The target was the fructose-specific IIB component of a PTS system from Bacillota.

Target sequence: MKILAVTSCPAGVAHTFMAAEAIEKAAKNAGVAIKVETQGALGIENRIGPDDIKGAAAVVLTNDIPIRERERFNSLKIFNVSSTAMIKSAPKIIEAIEEKI

Starting nanobody, numbered sequentially along the chain: QVQLVESGGGLVQPGGSLRLSCAASGFTFSDHDMNWYRQVPGQGLEWVTSIDFDGDTYYADSVKGRFTVSRDNPKSTVSLQMNSLKPEDTGVYYCMASPVTPSDEQHWGQGTQVTVSS

The two are predicted to dock like this:
């Protein structure tokens, strides 16, 4: 199973990368393939492209601030979660997504 | 039915203060981060501040030291104390709830107008 994630934390760049690191680690520990894009002051990094979207079961978005280019994901199951929950509770988030797809 | 209702907006002179409130119903308030956004005339939606489910607070640089966000989980309310207001703080302020558990829904309020003008 493969999922996508986009992180954009209003608290700043460090929190954006902390959320990305946390969800990526939780997915790897659960045997879930993941690609994580970050959006912040440095721009969009690890951008999700059409080939990534075609192969994905779902995308999880932090939604404390609107992510840029959200319309790319209109064909996918979209899950919203707070960026701080992604930092603090990533394993539970991966588990919850697995149960819902 | 989920509801977020903002109140407390109004007209105030530069340097003044306002306290906004957002009353929540129809969902488990304690399982959400609460956020304040503003729509500034001629600009897009701007994040202002958040208070997470643990009570930790986060502020945009433009409001740090002037704004204080708080929450009252028993009353299902979030509040925004705005001090030392500036004309650039003018806008429609929206309350938004971000789920702690992955969800395919988001919850937005209807907004309350804040105008800072001489």
């Amino acid at each position: 199973m493969k999922i996508l994630a986009v992180t954009s934390c209003p608290a700043g760049v460090a929190h954006t990368f902390m959320a990305a690191e946390a969800i990526e680690k939780a997915a790897k520990n659960a045997g879930v393939a993941i690609k994580v894009e970050t959006q912040g002051a440095l721009g969009i990094e690890n951008r999700i492209g059409p080939d990534d979207i075609k192969g994905a079961a779902a995308v999880v978005l932090t939604n404390d601030i609107p992510i840029r280019e959200r319309e790319r994901f209109n064909s996918l199951k979209i899950f919203n979660v707070s960026s701080t929950a992604m930092i603090k509770s990533a394993p539970k988030i991966i588990e919850a997504i697995e149960e819902k797809i | 039915q989920v509801q977020l209702v903002e109140s407390g907006g109004g007209l105030v002179q530069p340097g003044g203060s306002l306290r906004l409130s957002c009353a929540a119903s129809g969902f488990t308030f304690s399982d959400h981060d609460m956020n304040w956004y503003r729509q500034v005339p001629g600009q897009g939606l701007e994040w202002v501040t958040s208070i997470d489910f643990d009570g930790d607070t986060y502020y945009a640089d433009s409001v740090k030291g002037r704004f204080t966000v708080s929450r009252d989980n028993p009353k299902s309310t979030v509040s925004l104390q705005m001090n030392s207001l500036k004309p650039e703080d003018t806008g429609v302020y929206y309350c938004m709830a971000s789920p702690v558990t992955p969800s395919d829904e988001q919850h937005w309020g209807q907004g309350t107008q804040v105008t800072v003008s001489s």

All structures and outcomes here are computed, and the rankings express predicted interface quality with no experiment behind them.

## Ser103Gly

The Ser103Gly mutant ranked worse than the starting design, which served as the first reference. Ser103, in the binder's CDR3, had hydrogen-bonded through its backbone to the target's strand residue Asn80. Glycine can make the same bonds, yet no reliable pose emerged, perhaps because its flexibility loosened the loop.

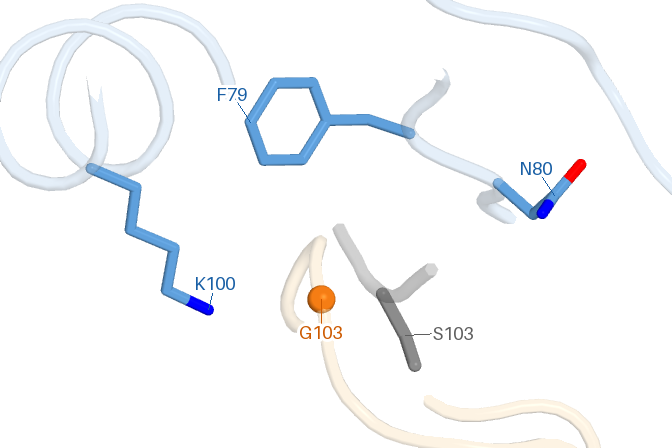
Ser103Gly near target Phe79, Asn80 and Lys100, with the old side chain gray, the new one orange and target residues blue. These views use one predicted model apiece and draw its polar contacts as dashes; some don't hold up in repeat predictions, and the text doesn't count them.

## Asp33His

Asp33His in CDR1 was predicted to weaken binding greatly. The aspartate had hydrogen-bonded to target Ser82 and Thr84, where a loop enters a helix. With histidine the binder could not be placed confidently, suggesting that the two hydroxyls suited a compact acceptor better than a ring.

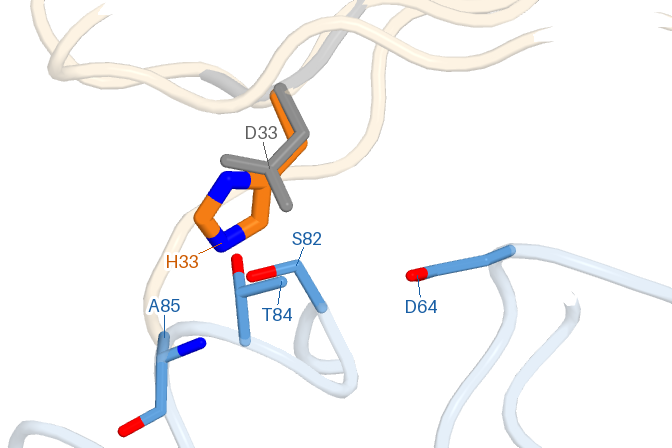
Asp33His laid onto the earlier pose, with target Asp64, Ser82, Thr84 and Ala85.

## Glu105Phe

Swapping CDR3 Glu105 for phenylalanine left the ranking about level, and the reference was kept. Both side chains only grazed target Asn80, so charge and aromatic bulk apparently had little to act on.

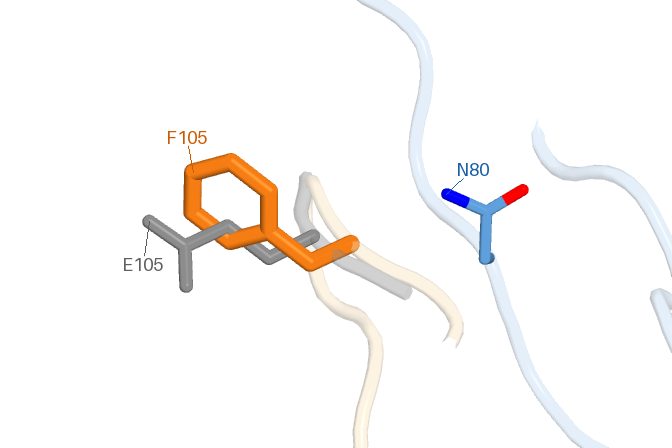
Glu105Phe beside target Asn80.

## Ser98Lys

By the model, Ser98Lys was far less likely to bind. This CDR3 serine had donated or accepted a hydrogen bond at target Asn63 while resting against Ser82. The mutant's pose was uncertain, and a long, charged lysine plausibly did not fit between the two target loops.

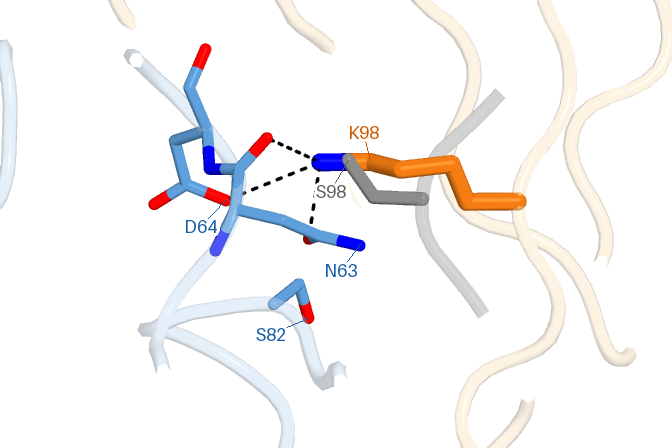
Ser98Lys with target Asn63, Asp64 and Ser82.

## Ser103Ile

Ser103Ile ranked far below the reference. No dependable pose replaced serine's backbone pairing with target Asn80. Since glycine had also fared poorly, bulk could not be the whole explanation, and the loop may have needed serine's particular balance of size and polarity.

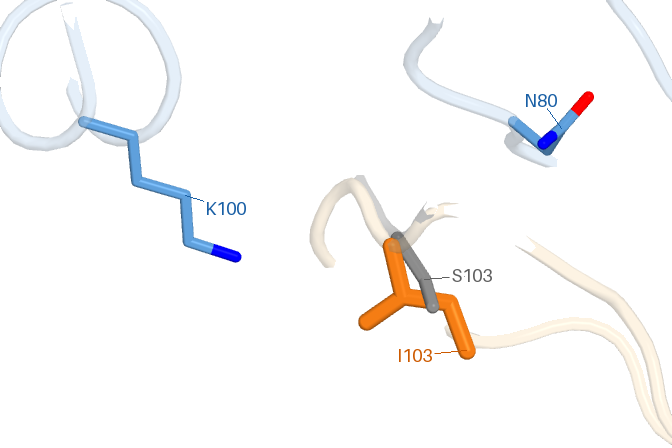
Ser103Ile near target Asn80 and Lys100.

## Ser103Trp

Tryptophan in place of Ser103 was predicted to destabilize the complex severely. Again the model found no convincing arrangement. The indole offered ample hydrophobic surface, but that was probably of little use where the contact with target Asn80 depended on main-chain alignment.

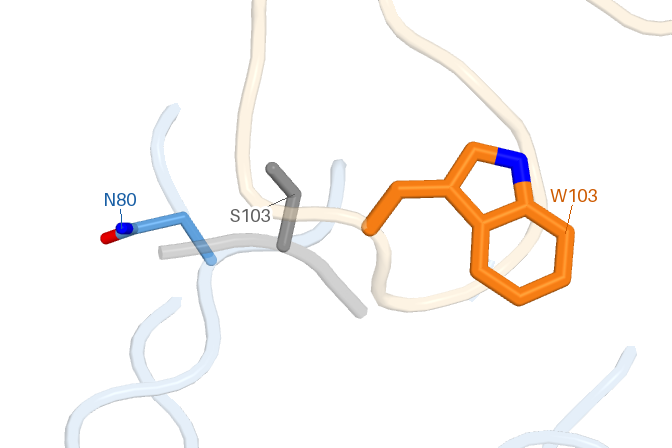
Ser103Trp beside target Asn80.

## Asp33Glu

The Asp33Glu mutant ranked much worse. It kept the charge that had faced target Ser82 and Thr84, but yielded no trustworthy pose. Together with the histidine result, this suggested that those hydrogen bonds required aspartate's short reach.

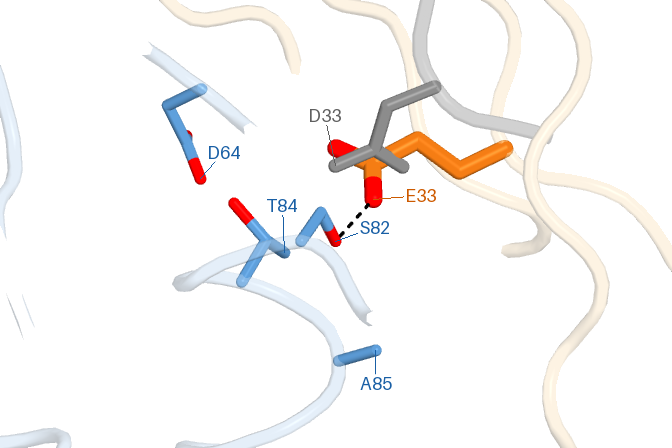
Asp33Glu with target Asp64, Ser82, Thr84 and Ala85.

## Asn35Asp

A large loss of binding was predicted for Asn35Asp. This CDR1 asparagine had made no consistent target contact, and the mutant's placement was unresolved, so contacts did not explain the result. One possibility was repulsion between the new carboxylate and nearby target Asp64.

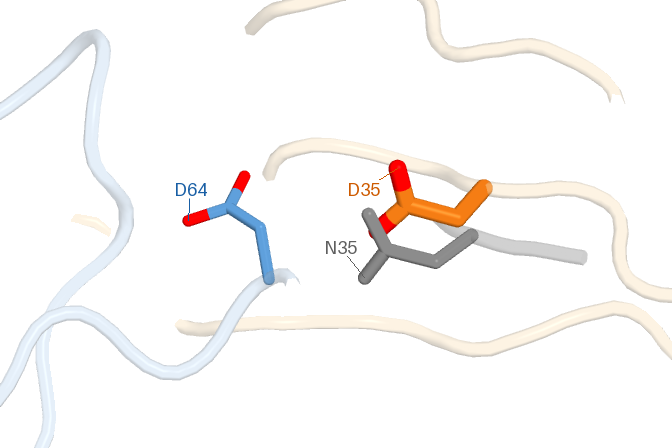
Asn35Asp near target Asp64.

## Tyr58Thr

Tyr58Thr in CDR2 made little difference to predicted binding and was not adopted. Tyrosine had lain against target His15 and Thr84, whereas threonine touched Ala11, and binder Asp33 lost its hydrogen bond to Thr84. In this design, the ring appeared dispensable.

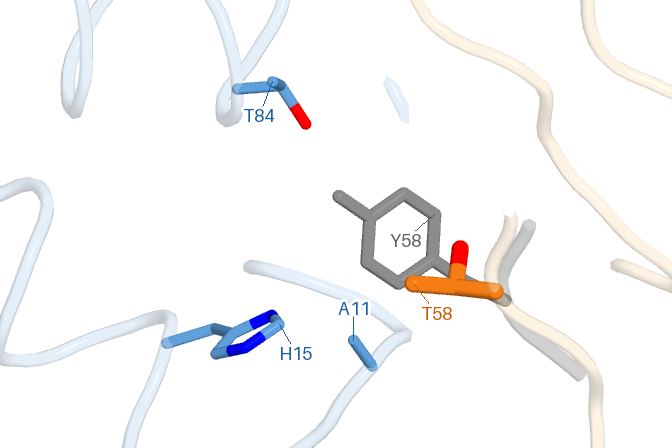
Tyr58Thr with target Ala11, His15 and Thr84.

## Gln106Glu

Gln106Glu was predicted to strengthen binding and became the reference. Like glutamine, the CDR3 glutamate hydrogen-bonded to target Asn63 and leaned on Asn80. Elsewhere, binder Met96 gained contact with Asn63, and binder Pro99 with target Val81. A charged acceptor of the same shape may have anchored the loop more firmly and let its neighbors settle closer.

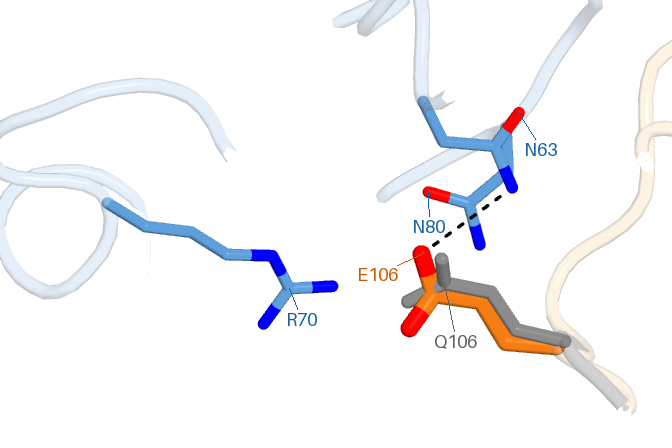
Gln106Glu with target Asn63, Arg70 and Asn80.

## Ser103Leu

Adding Ser103Leu made the binder much less likely to bind, by the model. Serine's backbone bonds to target Asn80 gave way to an uncertain pose. Leucine lacks isoleucine's branch next to the backbone, so that branching alone could not account for the sensitivity of this position.

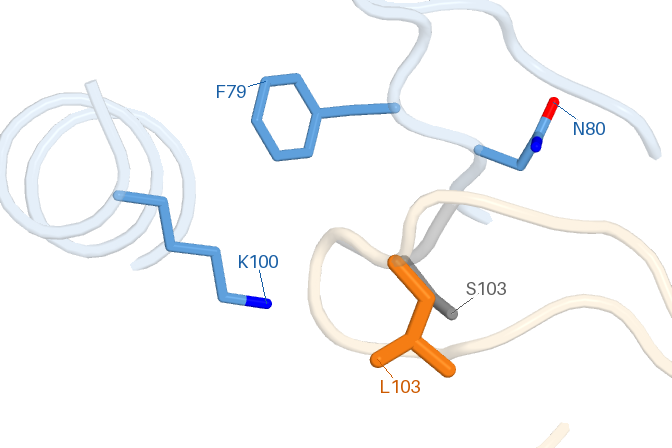
Ser103Leu near target Phe79, Asn80 and Lys100.

## Val100Ile

Val100Ile ranked far better and was carried forward with Gln106Glu. Both CDR3 side chains packed against Ala85 on a target helix, but the surrounding interface shifted. Binder Asp33 and Asn35 came into contact with target Asp64, and binder Asp52 replaced Asp33 as a hydrogen-bond partner of Thr84. Binder Asp52 and Asp56 lost their salt bridges to target Lys88.

The extra carbon may have filled the nonpolar contact better and reseated the binder. Exposed salt bridges often contribute little because water competes for both charges, which could explain why their loss was affordable.

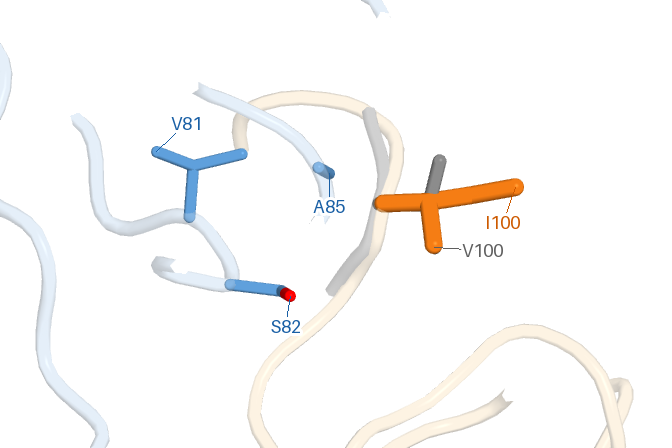
Val100Ile with target Val81, Ser82 and Ala85.

## Pro99Asp

The model predicted that Pro99Asp would strongly destabilize the complex. Aspartate preserved this CDR3 position's backbone hydrogen bond to target Ser82 but lost proline's packing against Asn80 and Val81. The ring had probably supplied both a nonpolar surface and a rigid backbone.

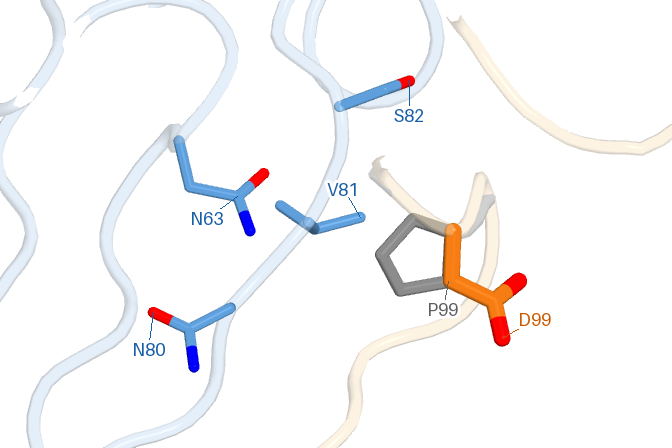
Pro99Asp with target Asn63, Asn80, Val81 and Ser82.

## Pro102Leu

Pro102Leu fell far down the ranking. The CDR3 proline had nestled among target Phe79 and Val81 on a strand and Ile93, Ala96 and Ile97 on a helix. Leucine gave no credible pose despite being hydrophobic, so this patch seemed to need proline's compact shape or the bend it imposes.

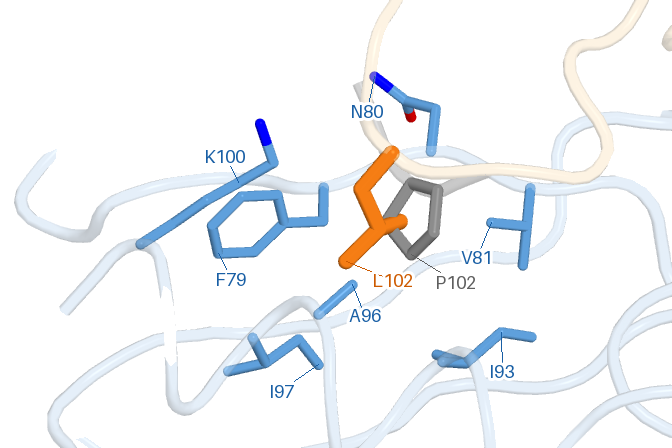
Pro102Leu among target Phe79, Val81, Ile93, Ala96 and Ile97.

## Phe53Leu

With Phe53Leu in CDR2, the likelihood of binding was about unchanged by the model, and the reference stayed. Phenylalanine had covered target Thr84 and Ala85, while leucine reached only Thr84. The hydrogen bond to Thr84 passed from binder Asp52 back to Asp33. A smaller hydrophobic group apparently sufficed here.

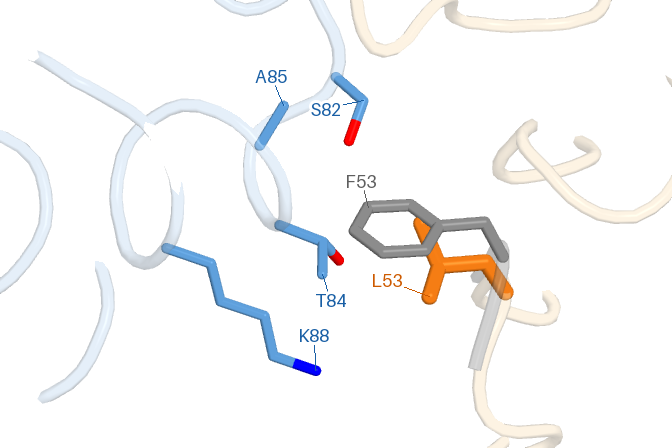
Phe53Leu with target Ser82, Thr84, Ala85 and Lys88.

## Tyr58Leu

Tyr58Leu was predicted to weaken binding sharply. In this reference, tyrosine packed against target Pro10 and Ala11, and leucine kept only Ala11. Binder Asp33 and Asn35 lost contact with target Asp64, and framework Tyr37 lost its hydrogen bond to the target's Asn63 backbone. The salt bridges from binder Asp52 and Asp56 to target Lys88 returned.

This partly undid the rearrangement seen with Val100Ile. Threonine had been tolerated before that shift, so the ring may have mattered mainly in the newer pose, although the two swaps were never compared on the same design.

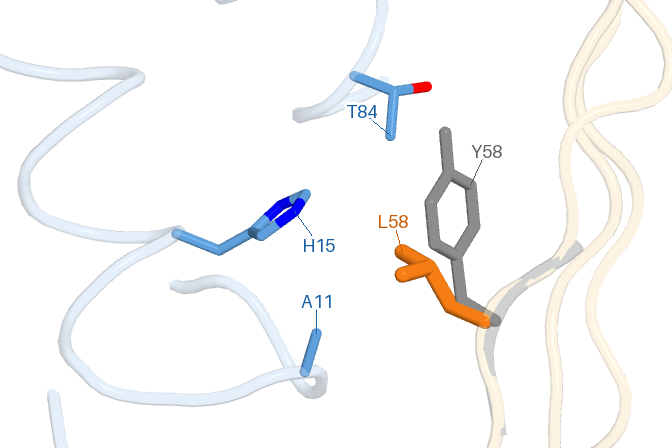
Tyr58Leu, with the old binder laid onto the new pose, beside target Ala11, His15 and Thr84.

## Pro99Thr

The Pro99Thr mutant was far less likely to bind, according to the model. Proline had lain along target Asn80 and Val81 and bonded to the Ser82 backbone, whereas threonine left the pose in doubt. As threonine is uncharged, the result pointed to loss of the ring as the problem shared with aspartate.

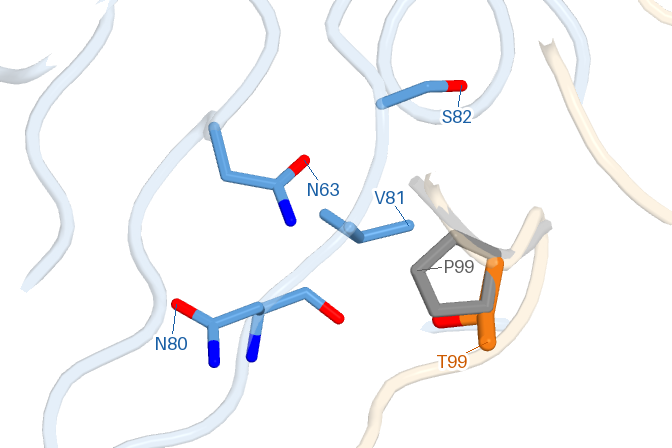
Pro99Thr with target Asn63, Asn80, Val81 and Ser82.

## Asp104Glu

Asp104Glu was predicted to stabilize the complex and joined the reference. The CDR3 aspartate, salt-bridged to target Lys77 in the starting design, by now simply packed against Lys77 and Phe79. Glutamate touched the same pair, so the contacts did not explain the gain. Its extra methylene may have improved the fit while keeping a negative charge near the lysine.

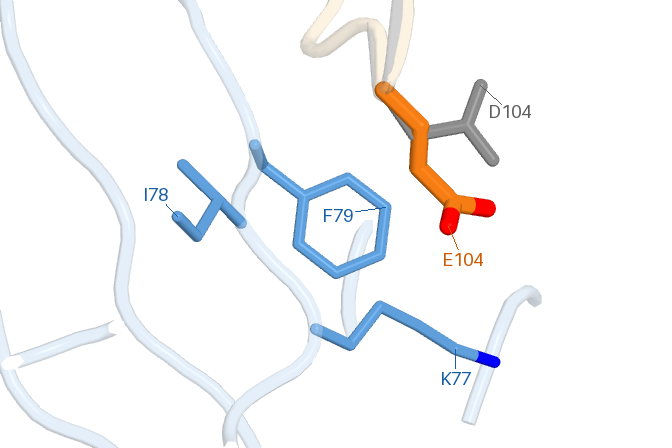
Asp104Glu with target Lys77, Ile78 and Phe79.

## Ser50Glu

Ser50Glu in CDR2 ranked much worse than the reference. Serine had touched target Pro10, whereas glutamate pressed against Asp64 and brought two negative charges together. Binder Asp33 lost its contact with Asp64, and Tyr37 its hydrogen bond to the target's Asn63 backbone. Repulsion and crowding were the likely causes.

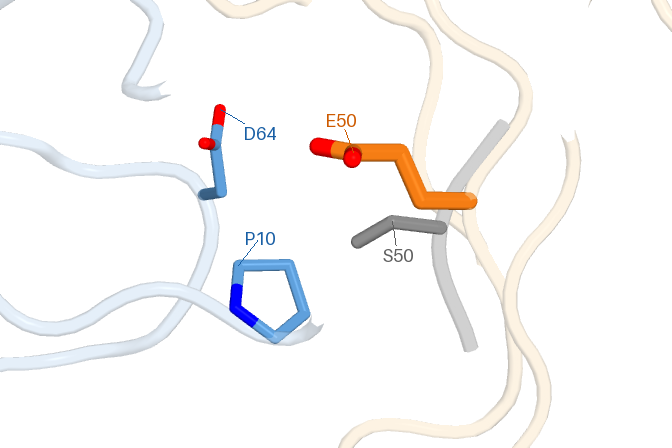
Ser50Glu with target Pro10 and Asp64.

The best design overall was Val100Ile + Asp104Glu + Gln106Glu, which ranked far better than the start and had a confidently predicted interface.

Final sequence: QVQLVESGGGLVQPGGSLRLSCAASGFTFSDHDMNWYRQVPGQGLEWVTSIDFDGDTYYADSVKGRFTVSRDNPKSTVSLQMNSLKPEDTGVYYCMASPITPSEEEHWGQGTQVTVSS

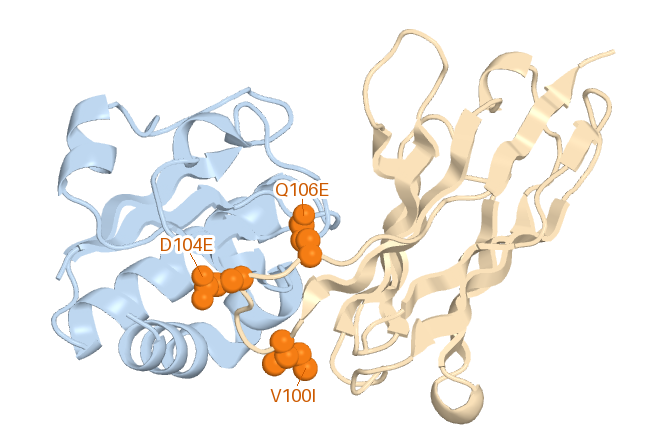
The final complex, with the target pale blue, the binder pale orange and the side chains that differ from the start as orange spheres.

The predictions favored a binder whose CDR3 followed the target from Phe79 to Ser82, with backbone hydrogen bonds from Pro99 and Ser103 and with Pro102 seated in the hydrophobic patch between strand and helix. Around this core they preferred isoleucine at binder position 100 against target Ala85, glutamate at 104 by Lys77 and Phe79, and glutamate at 106 by Asn63. Short polar side chains suited binder positions 33 and 98, where aspartate bonded to target Ser82 and serine to Asn63. In the final pose, binder Tyr58 was best kept against target Pro10 and Ala11, while positions 53 and 105 had each tolerated a swap.

The model disfavored replacing either proline or Ser103, enlarging residue 33 or 98, and adding acids at binder position 35 or 50 near target Asp64, which already had binder Asp33 close by. Salt bridges to target Lys88 appeared less valuable than close packing, as only the one from binder Asp54 remained. Every predicted gain came from a conservative CDR3 swap that kept the residue's existing partners.